The starting design is an antibody Fv that sits against a helical stretch of its target, a bacterial gamma-glutamylcyclotransferase. Every structure and outcome here comes from computer prediction, not from an assay.

Target sequence: MITKLQPHQVFVYGANLAGRHGAGAAKQAMQWGAVYGRDGLSGQTYGICTKDAQIRTLPLHRIQEHVSEFLYESEERPQLEFLVTRIGCGLAGYTDEQIAPMFRHASANVKLPELWVKLLSAQQK

Starting design: VH: QVQLVQSGAEVKKPGASVKVSCKASGYTFTDHYINWVRQAPGQGLEWIGVIDPEDDETWLDQKFKDRVTITVDKSTSTAYMELSSLRSEDTAVYYCARMSRSVSLIKYWGQGTLVTVSS VL: EIVLTQSPATLSLSPGERATLSCRASESDDDLGYLLFNWFQQKPGQPPKLLIHAAKRLQSGVPSRFSGSGSGTDFTLTISSLEPEDFAVYFCQQGDNRTSTFGGGTKVEIK

Structure prediction before any mutation:
């Protein structure tokens, strides 16, 4: 559980298209610079959209679009360390096996949940 | 900031070889792929090949595979492309370009190296 | 092997006009192939400049008059109102794993 961030660390959480940060990891992100009405990079946070503006779960291909943008943006910022939560797997209802593969090409500065690291390693075998 | 600086223009005769260098700076050299692309005068872009600087693995377009060698020197953060058995139709500007590992995006380009092949 | 066909080859327009550039892929890798589809601008004596990635995402610093759309095999670059600096050649590009292919280009020239 992430309770403290070093200055170079960025908290990566599941967001919605309206930028409403009222529950779960999104509410926690408010303490590190998430801003109402924003997703993406804000302060020491990055919001990956997993829900629409009505807080309904996005289809996997829409989540993949947002994950791909995150992978691009994080790779361009190698001085930062991105701490990824299990986006899409809580209230959004997808399994780790559905979401983790979206991150298989994450750059070295992206720290994935331990379960996802194990899943991705097993799939390469 | 990411920068790719290429070696200077070259004039070659048919049958010779040319080796173009591409020095990278502003990032960890082994974290990204290096592509080579060429452009003949007044023509479009033609992909030649790519190298993974981490393990030296290469992928080449079939039309070039017998004449092109792509290498890197990690100690100088420099990529090289050597084209042998030159012909007049090899006259082109040769570019190196960095490609992301995460999304296979080609964003950062060298300034280009004009290679002129004439008898 | 994917072949990209751009049309028209030349587009002759005046400043302030709308430009619509087409790129058609000979095949589509999958439903998410557009994530590897990109647009470049090239001016004489310069390397290509990335304008749009993932079919529709503008690069930082690219003016909002540029937009991209499409999926599958049909992709479009639109310039809503041409500025003098927009008269250039535009290339589409499709990635495929570690390899790449480019379209033949569309030259946008002043009428």
């Amino acid at each position: 559980m992430i309770t403290k961030l070093q200055p170079h660390q960025v908290f990566v959480y599941g967001a919605n298209l309206a930028g409403r940060h009222g529950a779960g990891a999104a509410k926690q992100a408010m303490q590190w610079g998430a801003v109402y009405g924003r997703d993406g990079l804000s302060g020491q946070t990055y919001g990956i959209c997993t829900k629409d503006a009505q807080i309904r779960t996005l289809p996997l291909h829409r989540i993949q679009e947002h994950v791909s943008e995150f992978l691009y943006e994080s790779e361009e910022r190698p001085q930062l360390e991105f701490l990824v939560t299990r986006i899409g797997c809580g209230l959004a209802g997808y399994t780790d096996e559905q979401i983790a593969p979206m991150f298989r090409h994450a750059s070295a500065n992206v720290k994935l949940p331990e379960l996802w690291v194990k899943l991705l390693s097993a799939q390469q075998k | 900031q990411v920068q790719l600086v290429q070696s200077g223009a070259e004039v070659k005769k048919p049958g010779a070889s040319v080796k173009v260098s591409c020095k990278a700076s502003g990032y960890t050299f082994t974290d990204h792929y290096i592509n080579w692309v060429r452009q003949a005068p007044g023509q479009g872009l033609e992909w030649i090949g790519v190298i993974d600087p981490e393990d030296d693995e290469t992928w080449l377009d079939q039309k070039f595979k017998d004449r092109v060698t792509i290498t890197v020197d990690k100690s100088t953060s420099t990529a090289y492309m050597e084209l042998s058995s030159l012909r007049s139709e090899d006259t082109a500007v040769y570019y190196c370009a960095r490609m992301s590992r995460s999304v296979s995006l080609i964003k950062y380009w060298g300034q280009g190296t004009l290679v002129t092949v004439s008898s | 092997e994917i072949v990209l066909t751009q049309s028209p080859a030349t587009l002759s327009l005046s400043p302030g006009e709308r430009a619509t550039l087409s790129c058609r892929a000979s095949e589509s890798d999958d439903d998410l192939g557009y994530l590897l589809f990109n647009w470049f601008q090239q001016k004489p004596g310069q390397p290509p400049k990335l304008l749009i990635h993932a079919a529709k995402r503008l690069q930082s610093g690219v003016p909002s008059r540029f937009s991209g759309s499409g999926s599958g095999t049909d992709f479009t670059l639109t310039i809503s109102s041409l500025e003098p600096e927009d008269f250039a050649v535009y290339f589409c590009q499709q990635g495929d794993n570690r390899t790449s292919t480019f379209g033949g280009g569309t030259k946008v020239e002043i009428k």

Numbering is sequential along each chain rather than by an antibody scheme. Binder residues are marked VH or VL, and unmarked residues are the target's.

The target surface is rich in glutamates, with Tyr72 among them. In CDR-H3, VH Ser102 touches Leu71 and hydrogen-bonds to Glu75, VH Val103 rests on Ser68, VH Leu105 lies against Tyr72, and VH Lys107 forms a salt bridge with Glu76. VH His32 also bonds to Glu75. From CDR-L1, VL Leu32, VL Tyr34 and VL Leu35 cover His61, Gln64 and Glu65. VL His53 and VL Arg57 engage Glu69, and VL Gln59 bonds to Tyr72. This design is the first baseline, and any design with improved predicted binding takes over that role.

The first design combines VH Ser102 to Gln with VL His53 to Arg. Predicted binding is sharply reduced, and the Fv has no reliable placement on the target. The serine fitted against Leu71 while bonding to Glu75, and the framework histidine bonded to Glu69 beside Tyr72. Both replacements are longer and may crowd these sites, but their effects cannot be separated.

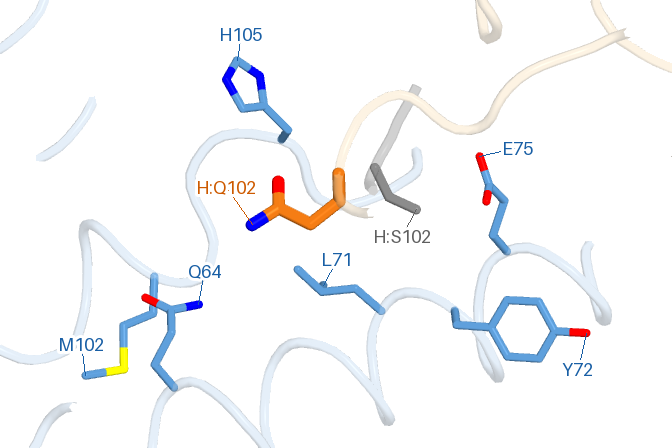
VH Ser102 to Gln, with the old side chain in gray, the new in orange, and target residues including Leu71, Tyr72 and Glu75 in blue. The close-ups each come from a single predicted structure, whose polar contacts are dashed; the description keeps to bonds found in a majority of the models.

Changing VH Lys107 to Val, in CDR-H3, improves predicted binding. The salt bridge to Glu76 disappears, and the valine only grazes Tyr72. VH Ser100 now settles against that ring, while VL His53 and VL Gln59 lose their contacts with it. A compact nonpolar side chain may let the loop fit around Tyr72 well enough to outweigh the lost charge pair. The valine joins the baseline.

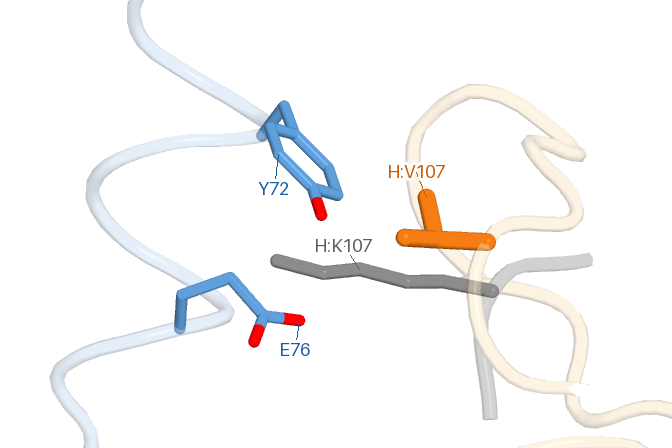
VH Lys107 to Val, shown with Tyr72 and Glu76.

At the same position comes VH Val107 to Phe, and predicted binding is greatly reduced. Like the valine, the phenylalanine barely meets Tyr72, so the contacts do not explain the drop. The ring may be too bulky for this part of the loop.

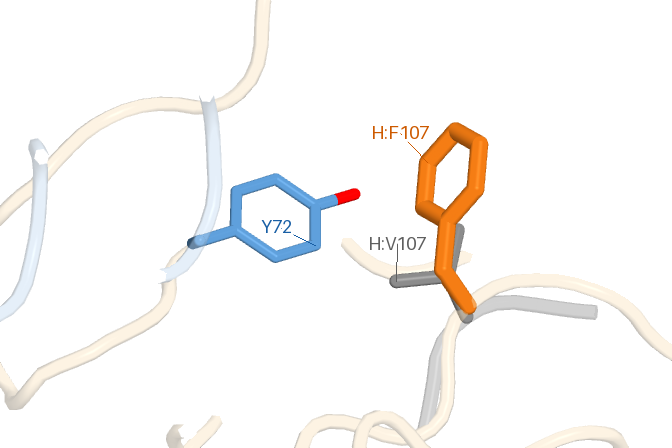
VH Val107 to Phe, shown with Tyr72.

With VL Gln59 to His, in CDR-L2, predicted binding is improved. The glutamine no longer had a stable contact, and the histidine brushes Tyr72. Its ring may suit the edge of the aromatic patch, although so light a touch is a thin explanation. This substitution is carried forward.

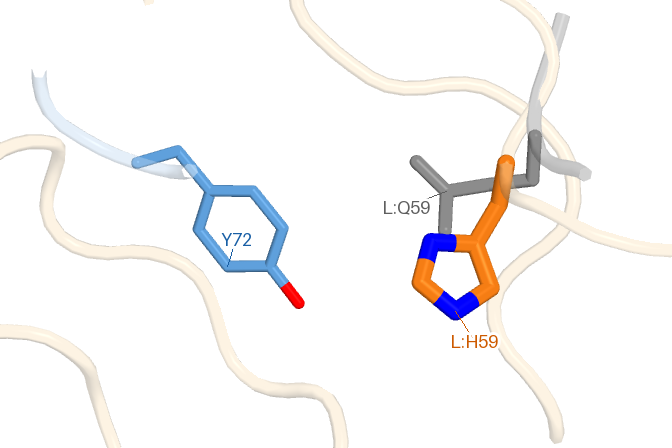
VL Gln59 to His, shown with Tyr72.

Pairing VH Ser100 to Leu with VL Thr99 to Asp reduces predicted binding. The leucine presses on Tyr72 and Glu75, where the serine had only skimmed Glu75, but VH Val103 and VH Val107 come away from Tyr72. VL position 99, in CDR-L3, makes no lasting contact as either residue. The leucine may displace its neighbors, or the added negative charge may be unwelcome near an acidic target.

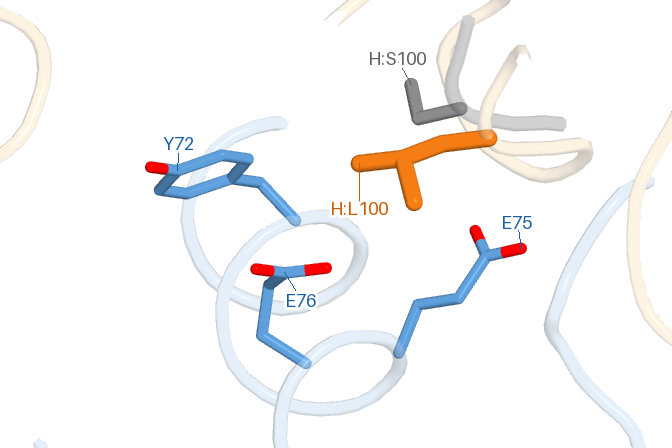
VH Ser100 to Leu, shown with Tyr72, Glu75 and Glu76.

The next design carries VH Arg101 to Lys and VL Tyr34 to Lys. The result is a large reduction in predicted binding. VH position 101 keeps its bond to Glu75, which runs through the binder's backbone and needs no particular side chain. The tyrosine lay against Glu65 and hydrogen-bonded to it, whereas VL Lys34 finds no consistent partner. That loss is the likelier cause, though the pairing leaves it unproven.

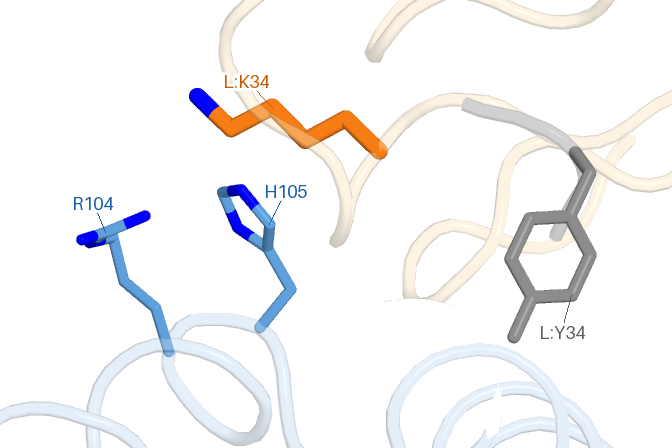
VL Tyr34 to Lys, with the old binder laid onto the new pose and Arg104 and His105 drawn.

When VH Asp31 to Ser is combined with VL Asn97 to Tyr, predicted binding is improved. VH position 31, in CDR-H1, is barely in reach of Glu75 before or after, and VL position 97, in CDR-L3, stays out of steady contact. Nearby, VH His32 gains a hydrogen bond to Glu76. Removing a carboxylate near two glutamates plausibly eases repulsion, but neither substitution can be credited alone. Both enter the baseline.

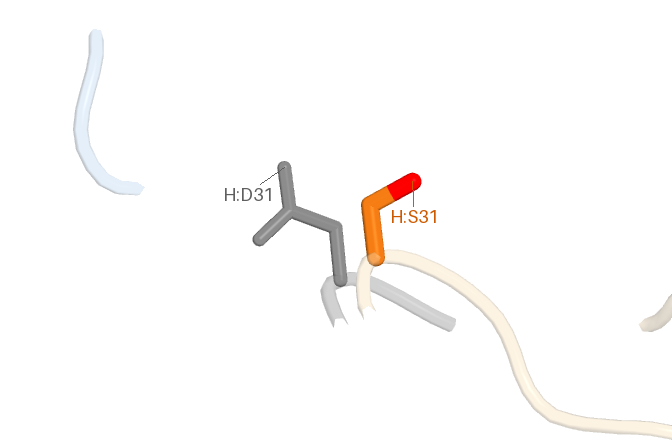
VH Asp31 to Ser, with no target residue close enough to be drawn.

VH His32 to Tyr, together with VL Tyr34 to Lys, leaves predicted binding reduced. The new tyrosine keeps the histidine's contacts with Glu75 and Glu76 and adds a bond to the Glu75 backbone. This time VL Lys34 forms a salt bridge with Glu65, while VL Leu32 shifts from His61 to Gln64. The charge pair may be a poor substitute for a ring that both covers and bonds to Glu65, though the VH substitution could also contribute.

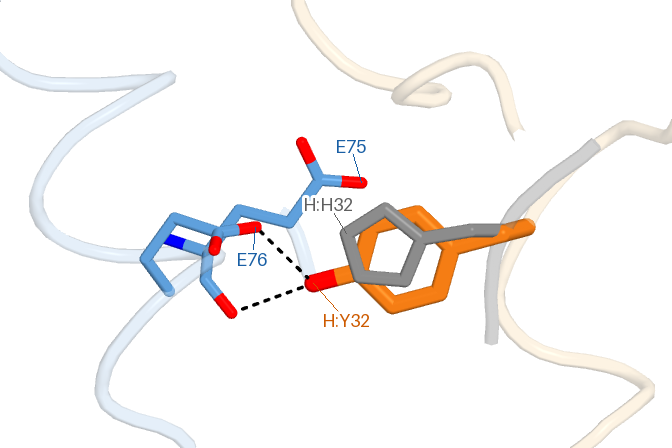
VH His32 to Tyr, shown with Glu75 and Glu76.

Another design joins VH Ser100 to Val with VL His53 to Arg, and predicted binding is reduced. Locally both look favorable: the valine touches Glu75 as well as Tyr72, and the arginine meets Tyr72 and turns the hydrogen bond with Glu69 into a salt bridge. However, VH His32 stops resting on Glu75 and VH Val107 leaves Tyr72. The new contacts seem to come at the expense of existing ones.

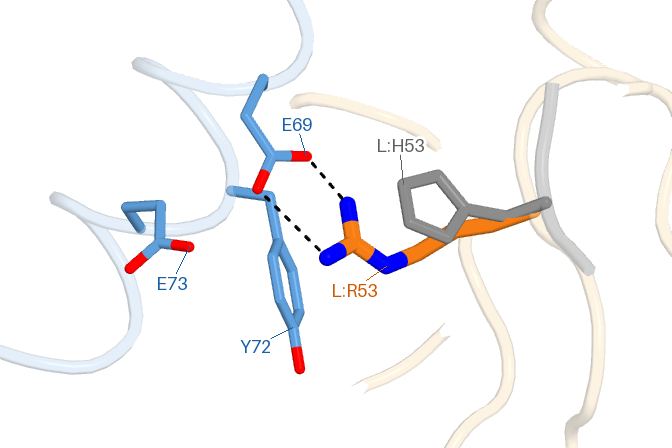
VL His53 to Arg, shown with Glu69, Tyr72 and Glu73.

On its own, VL Tyr34 to Leu reduces predicted binding. Leucine still lies against Glu65 but has no hydroxyl to bond with it, and VL Leu32 loses His61. Taken with the lysine designs, this suggests that the site favors a ring and a hydrogen-bond donor in one side chain.

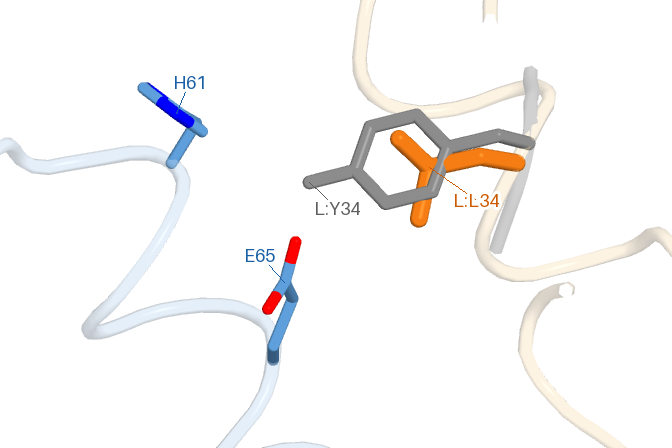
VL Tyr34 to Leu, shown with His61 and Glu65.

After VH Ser100 to Thr, predicted binding is essentially unchanged. Threonine keeps the contact with Tyr72 and reaches Glu75, while VL Arg57 loses its salt bridge to Glu69. A small hydroxyl-bearing residue appears sufficient here, and the baseline keeps its serine.

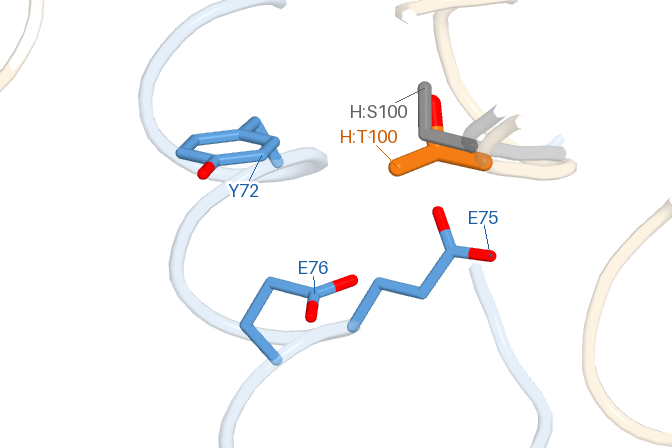
VH Ser100 to Thr, shown with Tyr72, Glu75 and Glu76.

The substitution VL Leu36 to Pro, in CDR-L1, reduces predicted binding severely. Neither residue makes steady contact with the target, yet VL Tyr34 loses its hold on Glu65 and VL Leu32 comes off His61. Proline restricts the backbone and lacks an amide hydrogen, so it probably distorts the loop that presents those side chains.

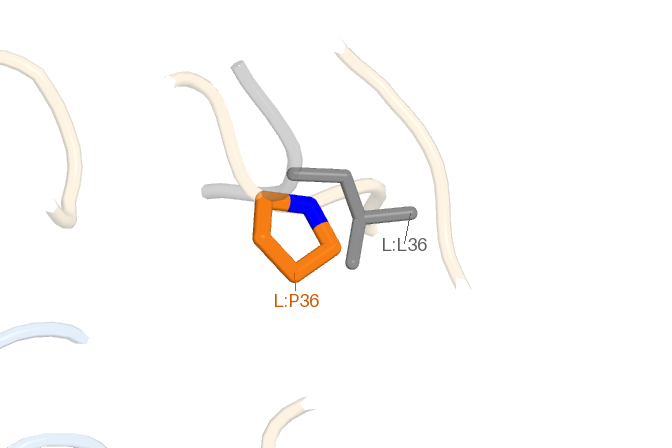
VL Leu36 to Pro, with no target residue near enough to be drawn.

VH Tyr108 to Leu is then combined with VL Leu35 to Tyr. Predicted binding is much reduced. The VH substitution removes a faint contact with Glu76, and the new VL tyrosine rests on Gln64 and Glu65 as the leucine did. Meanwhile VH His32 no longer lies against Glu75, nor VL Leu32 against His61. Added bulk in CDR-L1, a lost ring at the base of CDR-H3, or both may unsettle the fit.

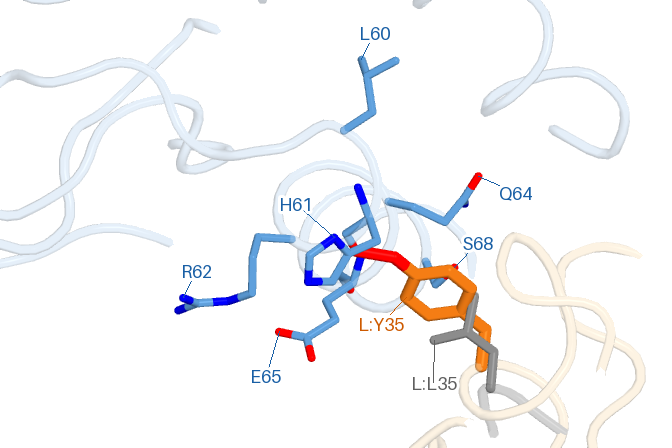
VL Leu35 to Tyr, shown with target residues including His61, Gln64, Glu65 and Ser68.

Predicted binding after VH Leu105 to Pro is drastically reduced, with no dependable pose for the complex. The leucine was one of the side chains enclosing Tyr72. Proline probably both removes that nonpolar cover and reshapes CDR-H3.

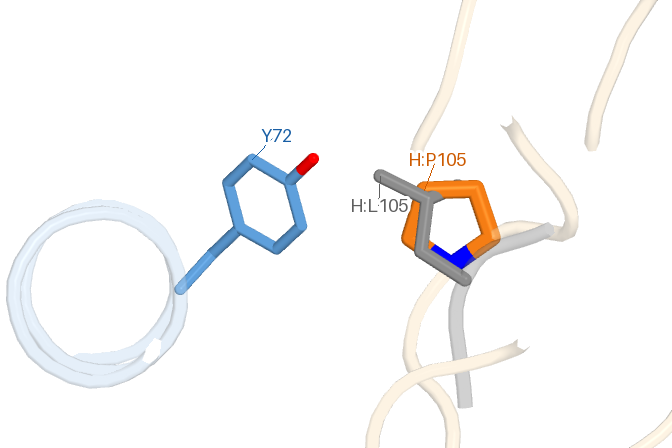
VH Leu105 to Pro, with the variant laid onto the earlier design's pose and Tyr72 drawn.

Making VH Tyr108 to Phe has no clear effect on predicted binding. Both rings only skim Glu76, so the hydroxyl appears dispensable. The baseline retains the tyrosine.

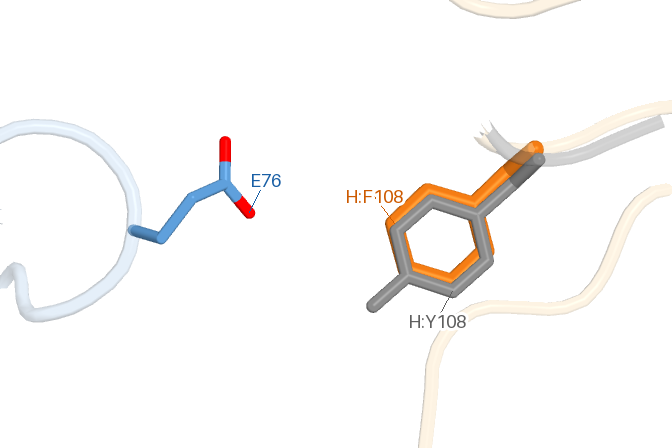
VH Tyr108 to Phe, shown with Glu76.

With VH Val107 to Ala, predicted binding is reduced. In the current baseline the valine sits firmly against Tyr72, which alanine hardly reaches, and VH Ser102 loses its bond to the Leu71 backbone. Since lysine and phenylalanine also fare worse, this position seems to call for a nonpolar side chain of intermediate size.

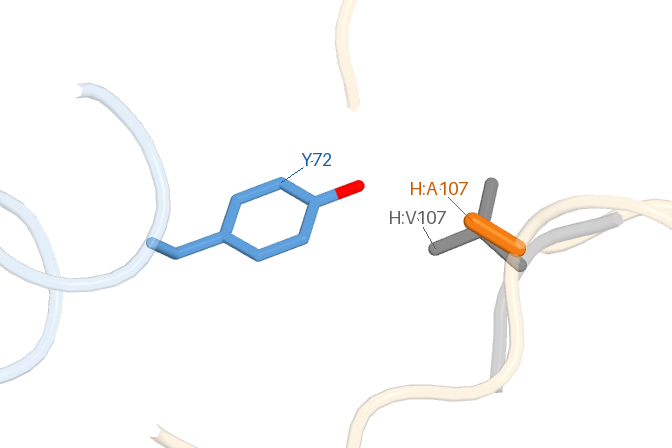
VH Val107 to Ala, shown with Tyr72.

The best design overall carries VH Asp31 to Ser, VH Lys107 to Val, VL Gln59 to His and VL Asn97 to Tyr. Its predicted binding is greatly improved over the start, and its interface is modelled with confidence.

Final design: VH: QVQLVQSGAEVKKPGASVKVSCKASGYTFTSHYINWVRQAPGQGLEWIGVIDPEDDETWLDQKFKDRVTITVDKSTSTAYMELSSLRSEDTAVYYCARMSRSVSLIVYWGQGTLVTVSS VL: EIVLTQSPATLSLSPGERATLSCRASESDDDLGYLLFNWFQQKPGQPPKLLIHAAKRLHSGVPSRFSGSGSGTDFTLTISSLEPEDFAVYFCQQGDYRTSTFGGGTKVEIK

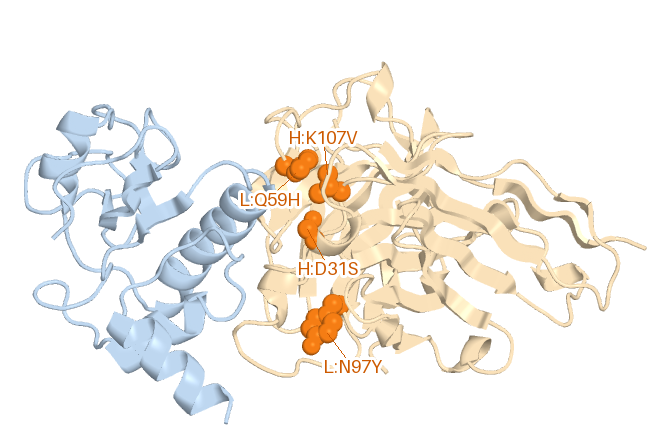
The whole final complex, with the target in pale blue, the binder in pale orange and the side chains that differ from the start as orange spheres.

The predictions favor a binder that encloses Tyr72 with modestly sized side chains: valine at VH 103 and 107, leucine at VH 105, and serine or threonine at VH 100. Histidine is preferred to glutamine at VL 59, on the edge of this patch.

The surrounding glutamates are met by well-placed donors and cations. VH Ser102 and the backbone of VH Arg101 bond to Glu75, VH His32 and VH Arg98 engage Glu76, and VL His53 and VL Arg57 hold Glu69. Glu65 pairs with VL Lys56 and favors tyrosine at VL 34, flanked by VL Leu32 on His61 and VL Leu35 on Gln64 and Glu65. Several of these residues are never varied alone, so their roles rest on the modelled structure.

The predictions argue against proline at VH 105 or VL 36, against a much larger or smaller residue at VH 107, and against giving up VL Tyr34. More tentatively, they disfavor larger nonpolar residues at VH 100 and acidic residues near the glutamates. Even on this acidic surface, an extra salt bridge does not by itself improve predicted binding, and close fit appears to matter more.